# Supplementary Note: Sequential Edits to a Nanobody Against the Labilithrix luteola ZraR Protein

The target was the transcriptional regulatory protein ZraR from Labilithrix luteola, possibly a single domain of it. The binder was a nanobody of 113 residues. Residues in both chains are numbered sequentially along the sequences shown, not by an antibody scheme.

Target sequence: MAPVVCVIDDDASVRDSLVRLLGSAGFAAEAFSTAESFLTAEVRWRAVCLVVDLMMPSMTGPQLQDVLAAEGAGLPLIFISGQPREEIREGVMRAGAVAYLAKPLVADELLEIVAYIVGGLGADR

Starting binder sequence: EVQLVESGGGVVQPGGSLRLSCVASRINVDGQIIAWYRQTPGNQRDWLATIASRGSNDYADSVKGRFTVSRDNAKNTVYLQMNSLRPEDTALYYCRDLVGGYWGQGTLVTVSS

Predicted starting complex, target first:
């Protein structure tokens, strides 16, 4: 099955922009408005990394990180945030997040991280 | 498997400096996202710094301005330069490959007078 980058953000314009950005670089992408909808989706099992908004209604990005860690998932997480908060940043990085990026995103910065995640998985089989 | 080996730990007086090394095998550090952590007895590991392949390095507030990460691709090594060391920096220091989730064994740093 083809690998996919999953995007989770409650803002539709952010979801649309990220899917288009990832697609422009040749990555398959799927977007979700909630963490819960991602967790129940079949495409979840093809995800190679997540781009996750930090603050979302119901289940936040850090709460999703905790859920995935409890399940033993080794899924790389990239957090994005419109209002950086140091204590939250250090918490998600402590838990093993790959990156914590401030909005507005620098497109090349995000794409380079995703490329390393996708390329690294294929190169070190 | 991927192996990360830390070295450079030791005993140093407050205000001193040390440079830690994280030597990788079976991955190139040039293309990896490597982070440094530390752990004191009875506590969880704390994140200190991340070196990305390109773009800016990232630091925890507690070490910003005192610690610097760098990379030497020819030696397949990531460094943590620690300056202005304080007794509270005493800990076991680890490097970690964030994409693969691999940890090194740790190197001990003791800051005492």
């Amino acid at each position: 099955m083809a690998p996919v980058v999953c995007v989770i953000d409650d803002d539709a314009s952010v979801r649309d922009s990220l899917v288009r950005l990832l697609g422009s670089a040749g990555f398959a992408a799927e977007a979700f408005s909630t963490a819960e909808s991602f967790l129940t989706a079949e495409v979840r099992w093809r995800a190679v990394c997540l781009v996750v908004d930090l603050m979302m209604p119901s289940m936040t990005g850090p709460q999703l990180q905790d859920v995935l860690a409890a399940e033993g998932a080794g899924l790389p997480l990239i957090f994005i945030s419109g209002q950086p908060r140091e204590e939250i940043r250090e918490g998600v990085m402590r838990a093993g997040a790959v990156a914590y990026l401030a909005k507005p995103l620098v497109a090349d910065e995000l794409l380079e991280i995703v490329a390393y995640i996708v390329g690294g998985l294929g190169a070190d089989r | 498997e991927v192996q990360l080996v830390e070295s450079g730990g030791g005993v140093v007086q407050p205000g001193g400096s040390l440079r830690l090394s994280c030597v990788a095998s079976r991955i190139n550090v040039d293309g990896q996202i490597i982070a440094w952590y530390r752990q004191t007895p009875g506590n969880q590991r704390d994140w200190l710094a991340t070196i990305a392949s390109r773009g800016s390095n990232d630091y925890a507030d507690s070490v910003k301005g005192r610690f610097t990460v760098s990379r030497d691709n020819a030696k397949n090594t990531v460094y943590l330069q620690m300056n202005s060391l304080r007794p509270e920096d005493t800990a076991l220091y680890y490097c970690r490959d964030l994409v693969g989730g691999y940890w090194g064994q740790g190197t001990l740093v003791t800051v005492s007078s």

Structures and outcomes alike were computed, and no experiment stands behind any of them.

## The site and the starting interface

The binding site on the target combined two helical stretches with nearby loops. One helix supplied Glu86, Arg89, Glu90, Met93 and Arg94, and was followed by a loop with Gly96, Ala97 and Val98. The other helix supplied Glu112, Ile113, Tyr116 and Ile117. The surface was therefore part charged and part nonpolar.

In the starting model, the binder's framework covered much of the first helix. Its Trp47 lay against target Arg89, Glu90, Met93 and Arg94, its Asp46 formed a salt bridge with Arg94, and its Tyr37 hydrogen-bonded to the backbone of Met93. In CDR2, binder Asp58 paired with target Arg89, and binder Arg54 paired with target Glu112. Ile33 of CDR1 and Leu98 of CDR3 both met target Val98.

Each round below changed the parent sequence, meaning the best design so far. An edit was carried forward only if it was predicted to improve on that parent.

## Round 1: p.Ile33Pro

The binder was changed by p.Ile33Pro, and what was predicted to follow for binding was no net effect relative to the parent sequence. Ile33 sits in CDR1, where its side chain rested on target Val98. Pro33 kept that same contact. Both residues are nonpolar, which may be why the exchange cost little, but proline brought no additional target contact either. The parent sequence stayed as it was, with Ile33.

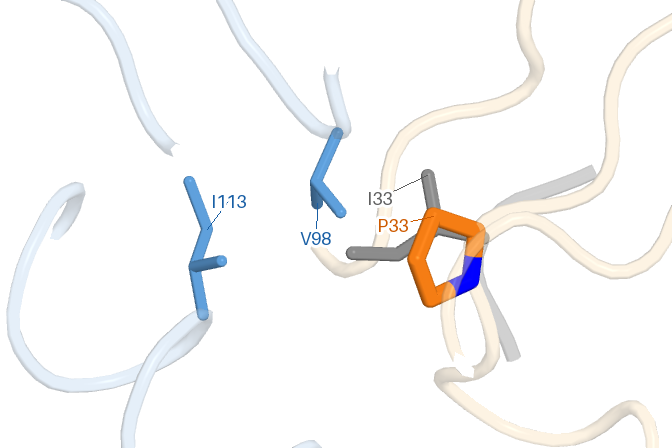
Close-up of p.Ile33Pro with target Val98 and Ile113; the old side chain is gray, the new one orange and the target's residues blue. Here and below, any dashes link polar atoms that lie close in one sampled model; only those that persist from model to model count as bonds in the text.

## Round 2: p.Thr50Trp

With p.Thr50Trp present, the binder's hold on the target was predicted to loosen greatly compared with the parent sequence. Thr50 belongs to CDR2 and made only slight contact with target Met93 and Val98. The model could not place Trp50 reliably, so there are no new contacts to interpret. Tryptophan is far larger than threonine, and a likely reason is that this position has little room for the extra bulk. Thr50 was retained.

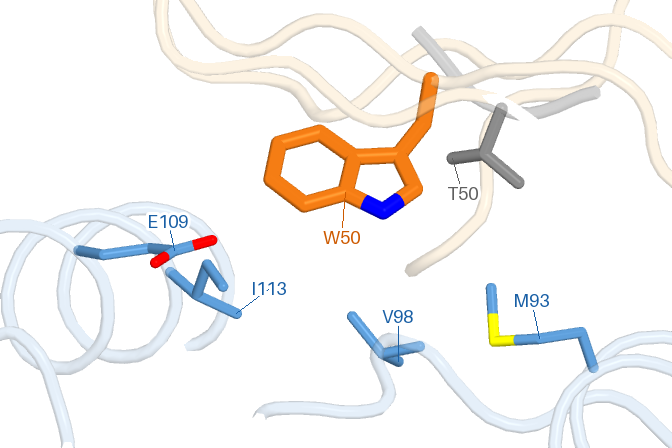
Close-up of p.Thr50Trp with target Met93, Val98, Glu109 and Ile113.

## Round 3: p.Ser56Thr/p.Leu98Phe

Honestly, the p.Ser56Thr/p.Leu98Phe double mutant looked like a step backward from the parent sequence, as far as the prediction goes. In CDR2, Ser56 had brushed target Glu109, while Thr56 held no lasting contact. In CDR3, Leu98 had covered Val98, and Phe98 spread over Gly96, Ala97 and Val98.

Elsewhere, binder Gln32 gained contact with target Tyr116, Ile33 with Ile113, and Asp97 a hydrogen bond to Tyr116. In exchange, binder Gln44 lost Arg94 and Ser53 lost Tyr116. This tally does not explain the poorer result, and the two edits cannot be separated. Neither was kept.

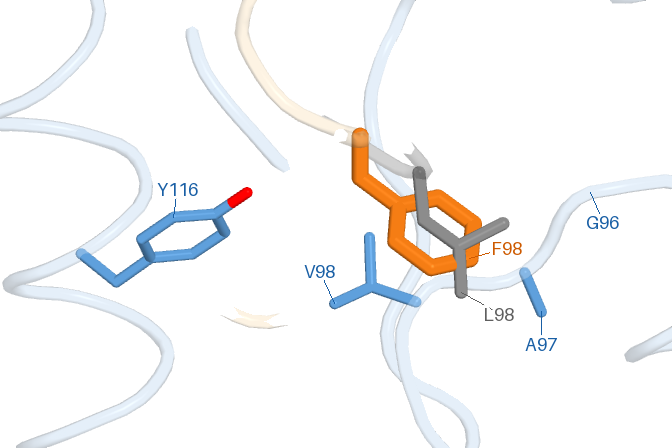
Close-up of p.Leu98Phe with target Gly96, Ala97, Val98 and Tyr116.

## Round 4: p.Ile33Phe

The p.Ile33Phe edit yielded a binder predicted to grip the target more firmly than the parent sequence. The CDR1 position was the one tested with proline in round 1. Ile33 had touched only Val98 of the target, whereas Phe33 reached both Val98 and Ile113. Phenylalanine is larger than isoleucine and still nonpolar, so it probably covered more of this nonpolar surface. The edit was carried forward, and Phe33 became part of the parent sequence.

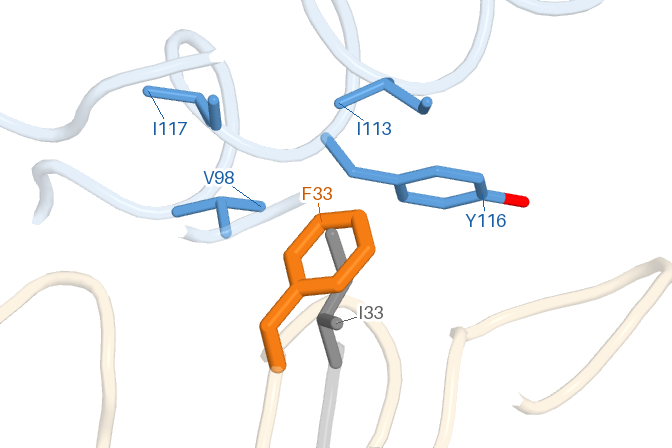
Close-up of p.Ile33Phe with target Val98, Ile113, Tyr116 and Ile117.

## Round 5: p.Gln32Ser

The p.Gln32Ser variant's engagement with the target was predicted to intensify relative to the parent sequence. Gln32, next to Phe33 in CDR1, had made only marginal contact with target Gly120. Ser32 instead lay against Tyr116.

Binder Val99, in CDR3, gained contacts with target Tyr116 and Ile117, while binder Ser53 lost its contact with Tyr116. Serine is smaller than glutamine, and it may have left more room for nonpolar contact around Tyr116. The edit was carried forward, giving a parent sequence with Ser32 and Phe33.

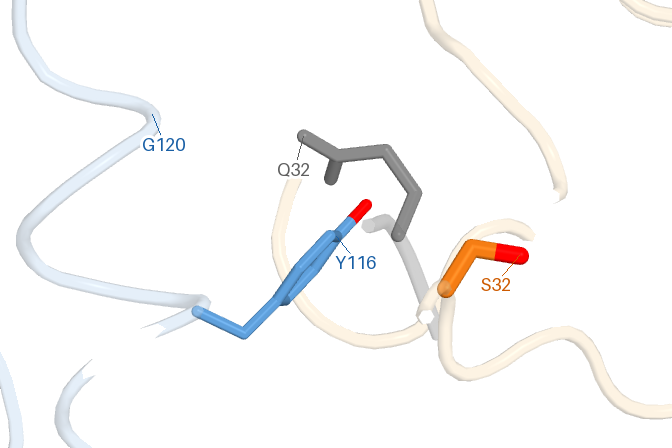
Close-up of p.Gln32Ser with target Tyr116 and Gly120.

## Round 6: p.Ser32Arg

Predicted binding to the target after p.Ser32Arg was reduced, tentatively, compared with the parent sequence. Ser32 had rested on target Tyr116. Arg32 gave up that contact, and its side chain hydrogen-bonded to the backbone of Gly120 instead. Binder Val99 also lost its contact with target Ile117. The long, charged side chain gained a polar contact, but this probably did not repay the nonpolar contact lost around it. Ser32 was retained.

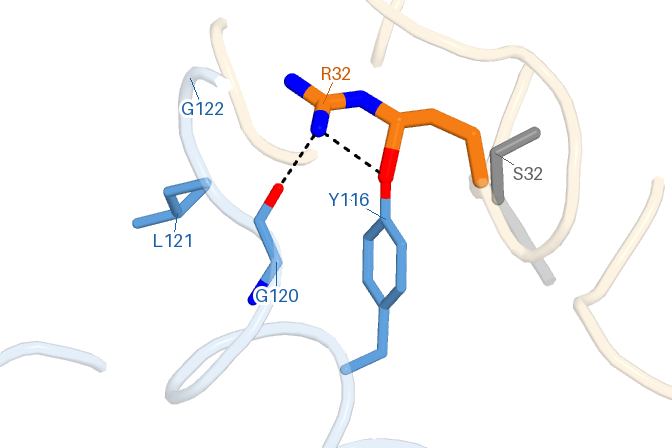
Close-up of p.Ser32Arg with target Tyr116, Gly120, Leu121 and Gly122.

## Round 7: p.Arg54Ser/p.Asp97Thr

The binder was changed by p.Arg54Ser/p.Asp97Thr, and the predicted consequence for binding was a large impairment relative to the parent sequence. Arg54 of CDR2 had packed against target Glu112 and formed a salt bridge with it; Ser54 kept only a hydrogen bond. Asp97 of CDR3 had paired with target Arg125, and Thr97 held no steady contact.

Binder Trp47 also lost Arg94 and Leu98 lost Gly96, although Asp61 gained a backbone hydrogen bond to Glu86. Both edits replaced a charged residue with a neutral one, so the loss of two salt bridges is a plausible cause. How much each edit contributed is unknown. Neither was kept.

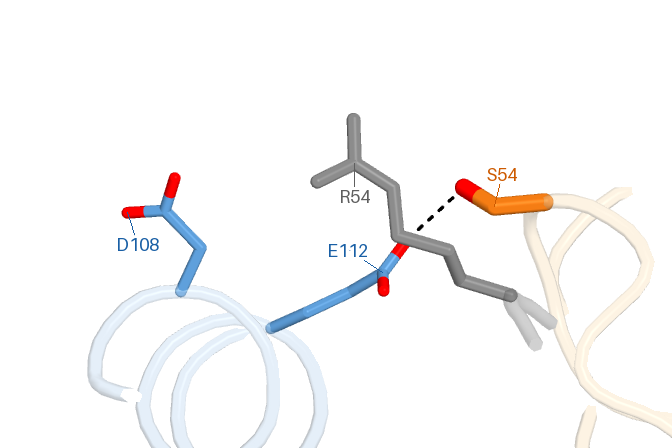
Close-up of p.Arg54Ser with target Asp108 and Glu112.

## Round 8: p.Ser53Gly/p.Ser56Arg

With p.Ser53Gly/p.Ser56Arg present, the binder's hold on the target was predicted to tighten relative to the parent sequence. Both positions are in CDR2. Ser53 had only grazed target Glu112, and Gly53 made no steady contact. Position 56 had no stable target contact as serine and gained none as arginine.

The one recorded gain lay elsewhere, where binder Val99 came to rest on target Val98 as well. The contacts at the edited positions therefore do not explain the improvement, and the edits were not tested apart. Both were carried forward, so the parent sequence now held Ser32, Phe33, Gly53 and Arg56.

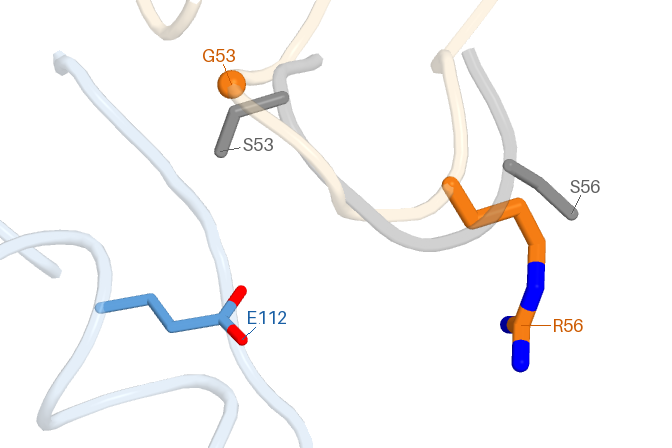
Close-up of p.Ser53Gly/p.Ser56Arg with target Glu112.

## Round 9: p.Tyr59Val

Honestly, the p.Tyr59Val mutant looked like a step backward from the parent sequence in the predictions. Tyr59, at the end of CDR2, contributed a hydrogen bond from its backbone to target Arg89, and Val59 preserved it. Binder Asp61 even gained a backbone hydrogen bond to target Glu86 and a salt bridge with Arg89. The contacts offer no explanation for the loss. They show only that keeping the backbone bond was not enough. Tyr59 was retained.

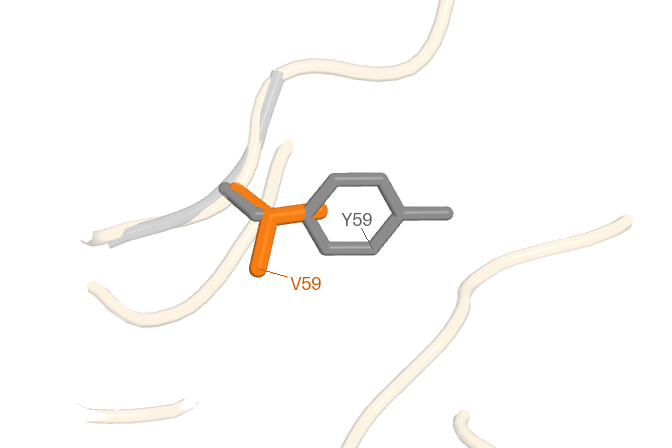
Close-up of p.Tyr59Val, where no target residue is close enough to be drawn.

## Round 10: p.Ser32Lys/p.Asp58Leu

The p.Ser32Lys/p.Asp58Leu edit yielded a binder predicted to grip the target far less firmly than the parent sequence. In CDR1, Ser32 had touched target Tyr116, and Lys32 formed a salt bridge with Asp124 instead. In CDR2, Asp58 had formed a salt bridge with target Arg89, while Leu58 lay against Ala99.

Binder Phe33 gained Ile117 and Asp61 a backbone hydrogen bond to Glu86, with Asp61 no longer crowding the like-charged Glu90. Val99 gained Pro76 but lost Val98 and Tyr116. Leucine has no charge to offer Arg89, which may account for part of the decline, though the two edits cannot be separated. Neither was kept.

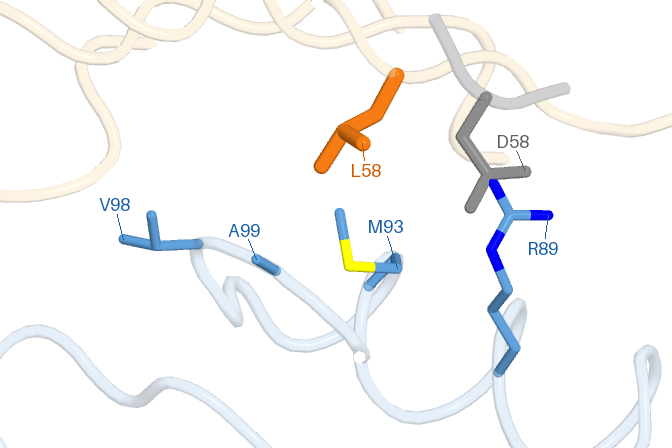
Close-up of p.Asp58Leu with target Arg89, Met93, Val98 and Ala99.

## Round 11: p.Gly31Val

The p.Gly31Val variant's engagement with the target was predicted to fade relative to the parent sequence. Gly31, in CDR1, had only a fleeting contact with target Tyr116. Val31 packed against that tyrosine, and the neighboring Ser32 gained a hydrogen bond to it. On contacts alone this would seem favorable, so the recorded interactions do not account for the poorer outcome. Gly31 was retained.

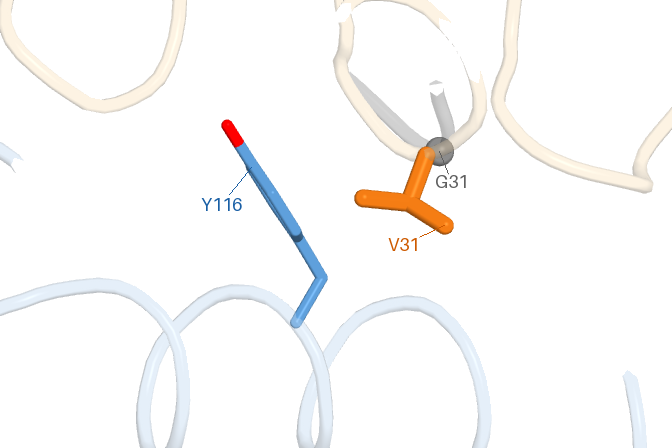
Close-up of p.Gly31Val with target Tyr116.

## Round 12: p.Ser32Arg, in the updated parent

Predicted binding to the target after p.Ser32Arg was again reduced, tentatively, this time against a parent sequence that also carried Gly53 and Arg56. As before, Ser32's contact with target Tyr116 gave way to a side-chain hydrogen bond from Arg32 to the backbone of Gly120.

Binder Arg54 moved onto Tyr116, and Val99 gained Leu121 but lost Val98 and Tyr116. The same inference applies as in round 6: the polar gain probably did not offset the disturbed nonpolar contacts. Ser32 stayed.

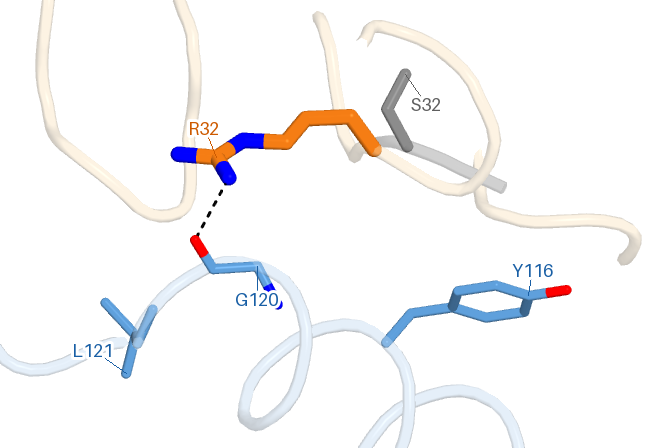
Close-up of p.Ser32Arg in the updated parent with target Tyr116, Gly120 and Leu121.

## Round 13: p.Leu98Arg

The binder was changed by p.Leu98Arg, and a large impairment of binding was predicted relative to the parent sequence. Leu98 of CDR3 had covered target Gly96 and Val98. Arg98 kept Gly96, lost Val98, and hydrogen-bonded through its side chain to the backbone of Met93, Gly96 and Ala97.

Binder Gly55 gained a backbone hydrogen bond to Glu112, and Asp97 a hydrogen bond to Tyr116, but Val99 lost Val98. Despite several new polar contacts, a charged side chain was probably a poor substitute for a nonpolar one beside Val98. Leu98 was retained.

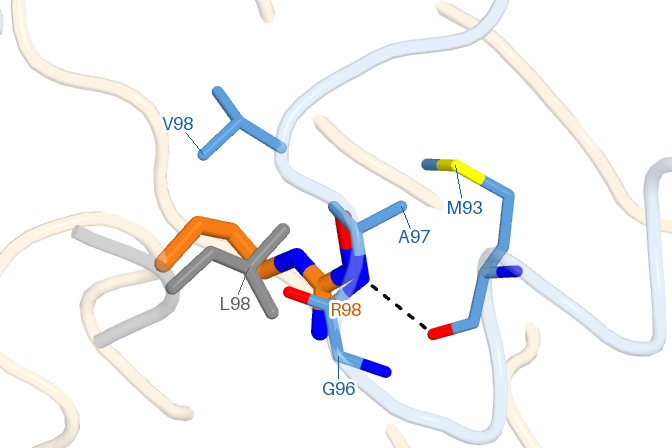
Close-up of p.Leu98Arg with target Met93, Gly96, Ala97 and Val98.

## Round 14: p.Val99Glu

With p.Val99Glu present, the binder's hold on the target was predicted to loosen compared with the parent sequence. Val99 of CDR3 had rested on target Val98, Tyr116 and Ile117. Glu99 had only weak contact with Gly74, Pro76, Ile117 and Arg125.

Elsewhere, binder Phe33 gained Ile117, and Asp61 gained a backbone hydrogen bond to Glu86 and a salt bridge with Arg89 while moving away from Glu90. These gains did not rescue the prediction. A negative charge is likely ill suited to a spot lined by nonpolar residues. Val99 was retained.

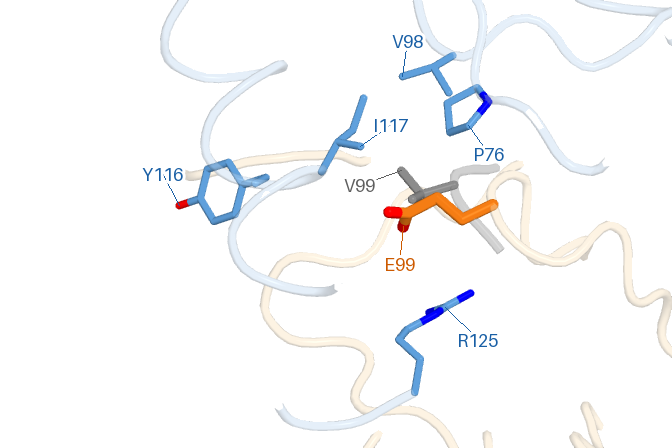
Close-up of p.Val99Glu with target Pro76, Val98, Tyr116, Ile117 and Arg125.

## Round 15: p.Gly31Pro/p.Leu98Arg

Honestly, the p.Gly31Pro/p.Leu98Arg mutant looked like a large step backward from the parent sequence, by prediction. Gly31's slight contact with target Tyr116 disappeared with Pro31, although the adjacent Asp30 packed on Tyr116 and formed a backbone hydrogen bond to it. Arg98 touched Val98 and hydrogen-bonded to its backbone, but Leu98's contact with Gly96 was lost.

Binder Phe33 also lost Val98, and Asp61 moved away from Glu90. Round 13 had shown a large predicted loss from Arg98 alone, so it may explain most of this result; the share due to Pro31 is unknown. Neither edit was kept.

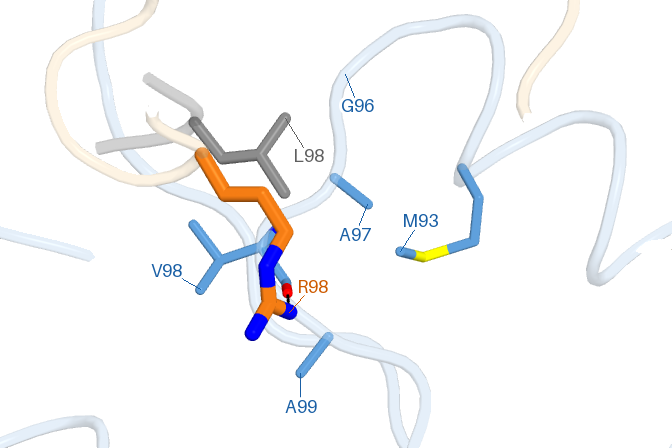
Close-up of p.Leu98Arg, from the double edit, with target Met93, Gly96, Ala97, Val98 and Ala99.

## Round 16: p.Asp58Trp

The p.Asp58Trp edit yielded a binder predicted to grip the target less firmly than the parent sequence. Asp58 had formed a salt bridge with target Arg89. Trp58 still lay against that arginine, but the charge pairing was gone. The large aromatic side chain thus kept contact without supplying a negative charge, which probably explains at least part of the loss. Asp58 was retained.

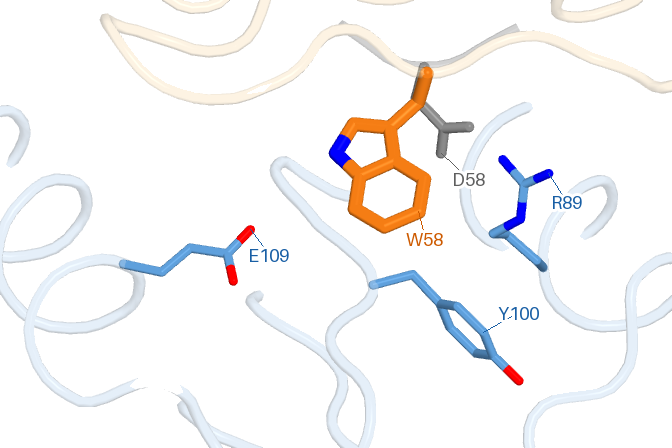
Close-up of p.Asp58Trp with target Arg89, Tyr100 and Glu109.

## Round 17: p.Ser32Ile/p.Thr50Ile

The p.Ser32Ile/p.Thr50Ile variant's engagement with the target was predicted to fade greatly relative to the parent sequence. Ile32 kept Ser32's contact with target Tyr116. Ile50 packed on Met93, where Thr50 had only grazed Met93 and Val98. The recorded cost was binder Val99's contact with Val98.

That single loss hardly explains so large a decline, and the edits were not separated. Ile50 is bulkier than threonine, as Trp50 was in round 2, so crowding at position 50 remains possible. Neither edit was kept.

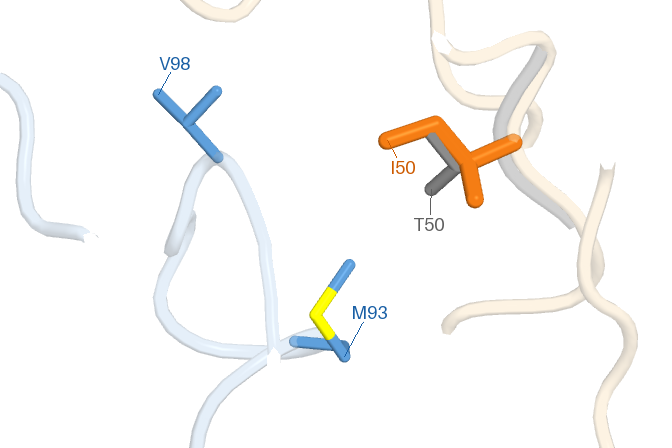
Close-up of p.Thr50Ile with target Met93 and Val98.

## Round 18: p.Tyr59Asp/p.Leu98Ile

Predicted binding to the target after p.Tyr59Asp/p.Leu98Ile was greatly reduced, tentatively, relative to the parent sequence. Asp59 preserved the backbone hydrogen bond to target Arg89, just as Val59 had. Ile98 kept Leu98's contact with Val98 but lost Gly96, and binder Val99 lost Val98 too.

The thinner contact around Val98 may have contributed, but it seems a modest change for so large a drop. The data cannot say which edit mattered more. Neither was kept.

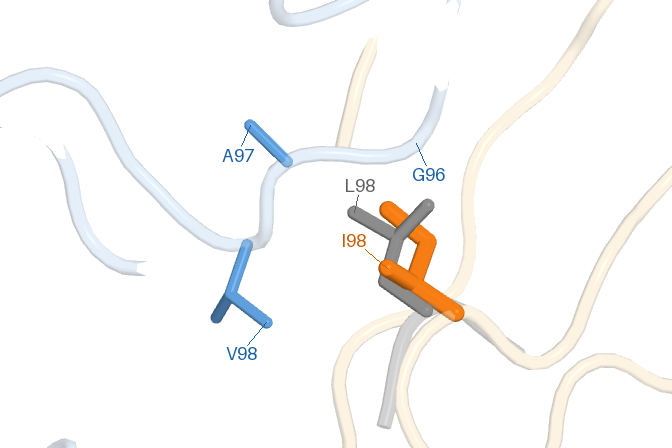
Close-up of p.Leu98Ile with target Gly96, Ala97 and Val98.

## Round 19: p.Ser32Arg/p.Val99Ile

The binder was changed by p.Ser32Arg/p.Val99Ile, and impairment of binding was predicted relative to the parent sequence. Arg32 once more exchanged target Tyr116 for a hydrogen bond to the backbone of Gly120. Ile99 lay against Pro76 and Ile117, whereas Val99 had touched Val98, Tyr116 and Ile117. Binder Asp61 gained a salt bridge with Arg89.

Arg32 alone had already lowered the prediction in this parent, so it may account for the result; the effect of Ile99 by itself is unknown. Neither edit was kept.

## The best design

The best design was the parent sequence established in round 8. It differed from the starting binder by p.Gln32Ser/p.Ile33Phe/p.Ser53Gly/p.Ser56Arg, and its predicted binding was far better than that of the start. Its interface was modelled with confidence.

Final binder sequence: EVQLVESGGGVVQPGGSLRLSCVASRINVDGSFIAWYRQTPGNQRDWLATIAGRGRNDYADSVKGRFTVSRDNAKNTVYLQMNSLRPEDTALYYCRDLVGGYWGQGTLVTVSS

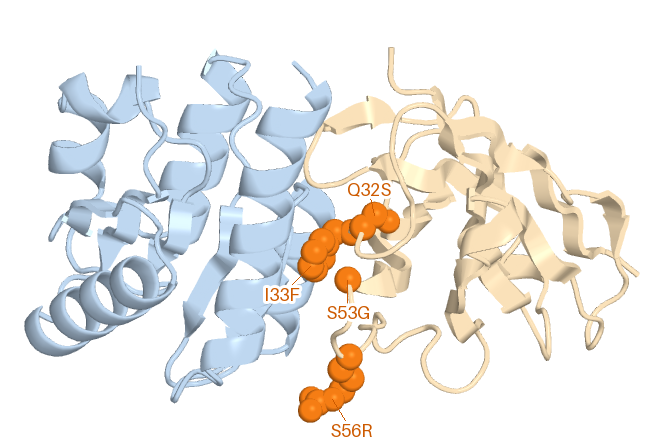
The whole final complex, with the target pale blue, the binder pale orange, and the side chains that differ from the start shown as orange spheres.

## What this target wants from a binder

The predictions favor a nonpolar cluster against target Val98, Ile113, Tyr116 and Ile117. Position 33 carries its center: phenylalanine was preferred to isoleucine, and proline was no better than isoleucine. Leucine at 98 and valine at 99 complete the cluster. Arginine at 98 and glutamate at 99 each lowered the prediction alone. Phenylalanine or isoleucine at 98, and isoleucine at 99, were tried only alongside other edits, so their own effects are unsettled.

Beside this cluster, position 32 favors small serine over glutamine or arginine. Lysine and isoleucine there fared badly only in double edits. Glycine at 31 was preferred to valine, for reasons the contacts do not reveal.

Toward target Arg89, the predictions favor a negative charge at position 58, since tryptophan lowered the prediction and leucine was part of a poor pair. Tyrosine is favored at 59, though its backbone bond alone does not explain why. Threonine at 50 is best left alone, as tryptophan was strongly unfavorable and isoleucine appeared in a poor double edit. Arg54 and Asp97 are also worth keeping, with the caution that they were changed only together.

Gly53 and Arg56 are favored as a pair, without a clear contact-based reason. Framework residues Tyr37, Gln44, Asp46 and Trp47 held the Met93 and Arg94 side of the site in the final model, but were never varied, so their importance is inferred from contacts alone.

The main things to avoid are charge within the nonpolar cluster, loss of the negative charge facing Arg89, and added bulk at position 50. New contacts alone are a poor guide: several edits gained them and were still predicted to bind less well.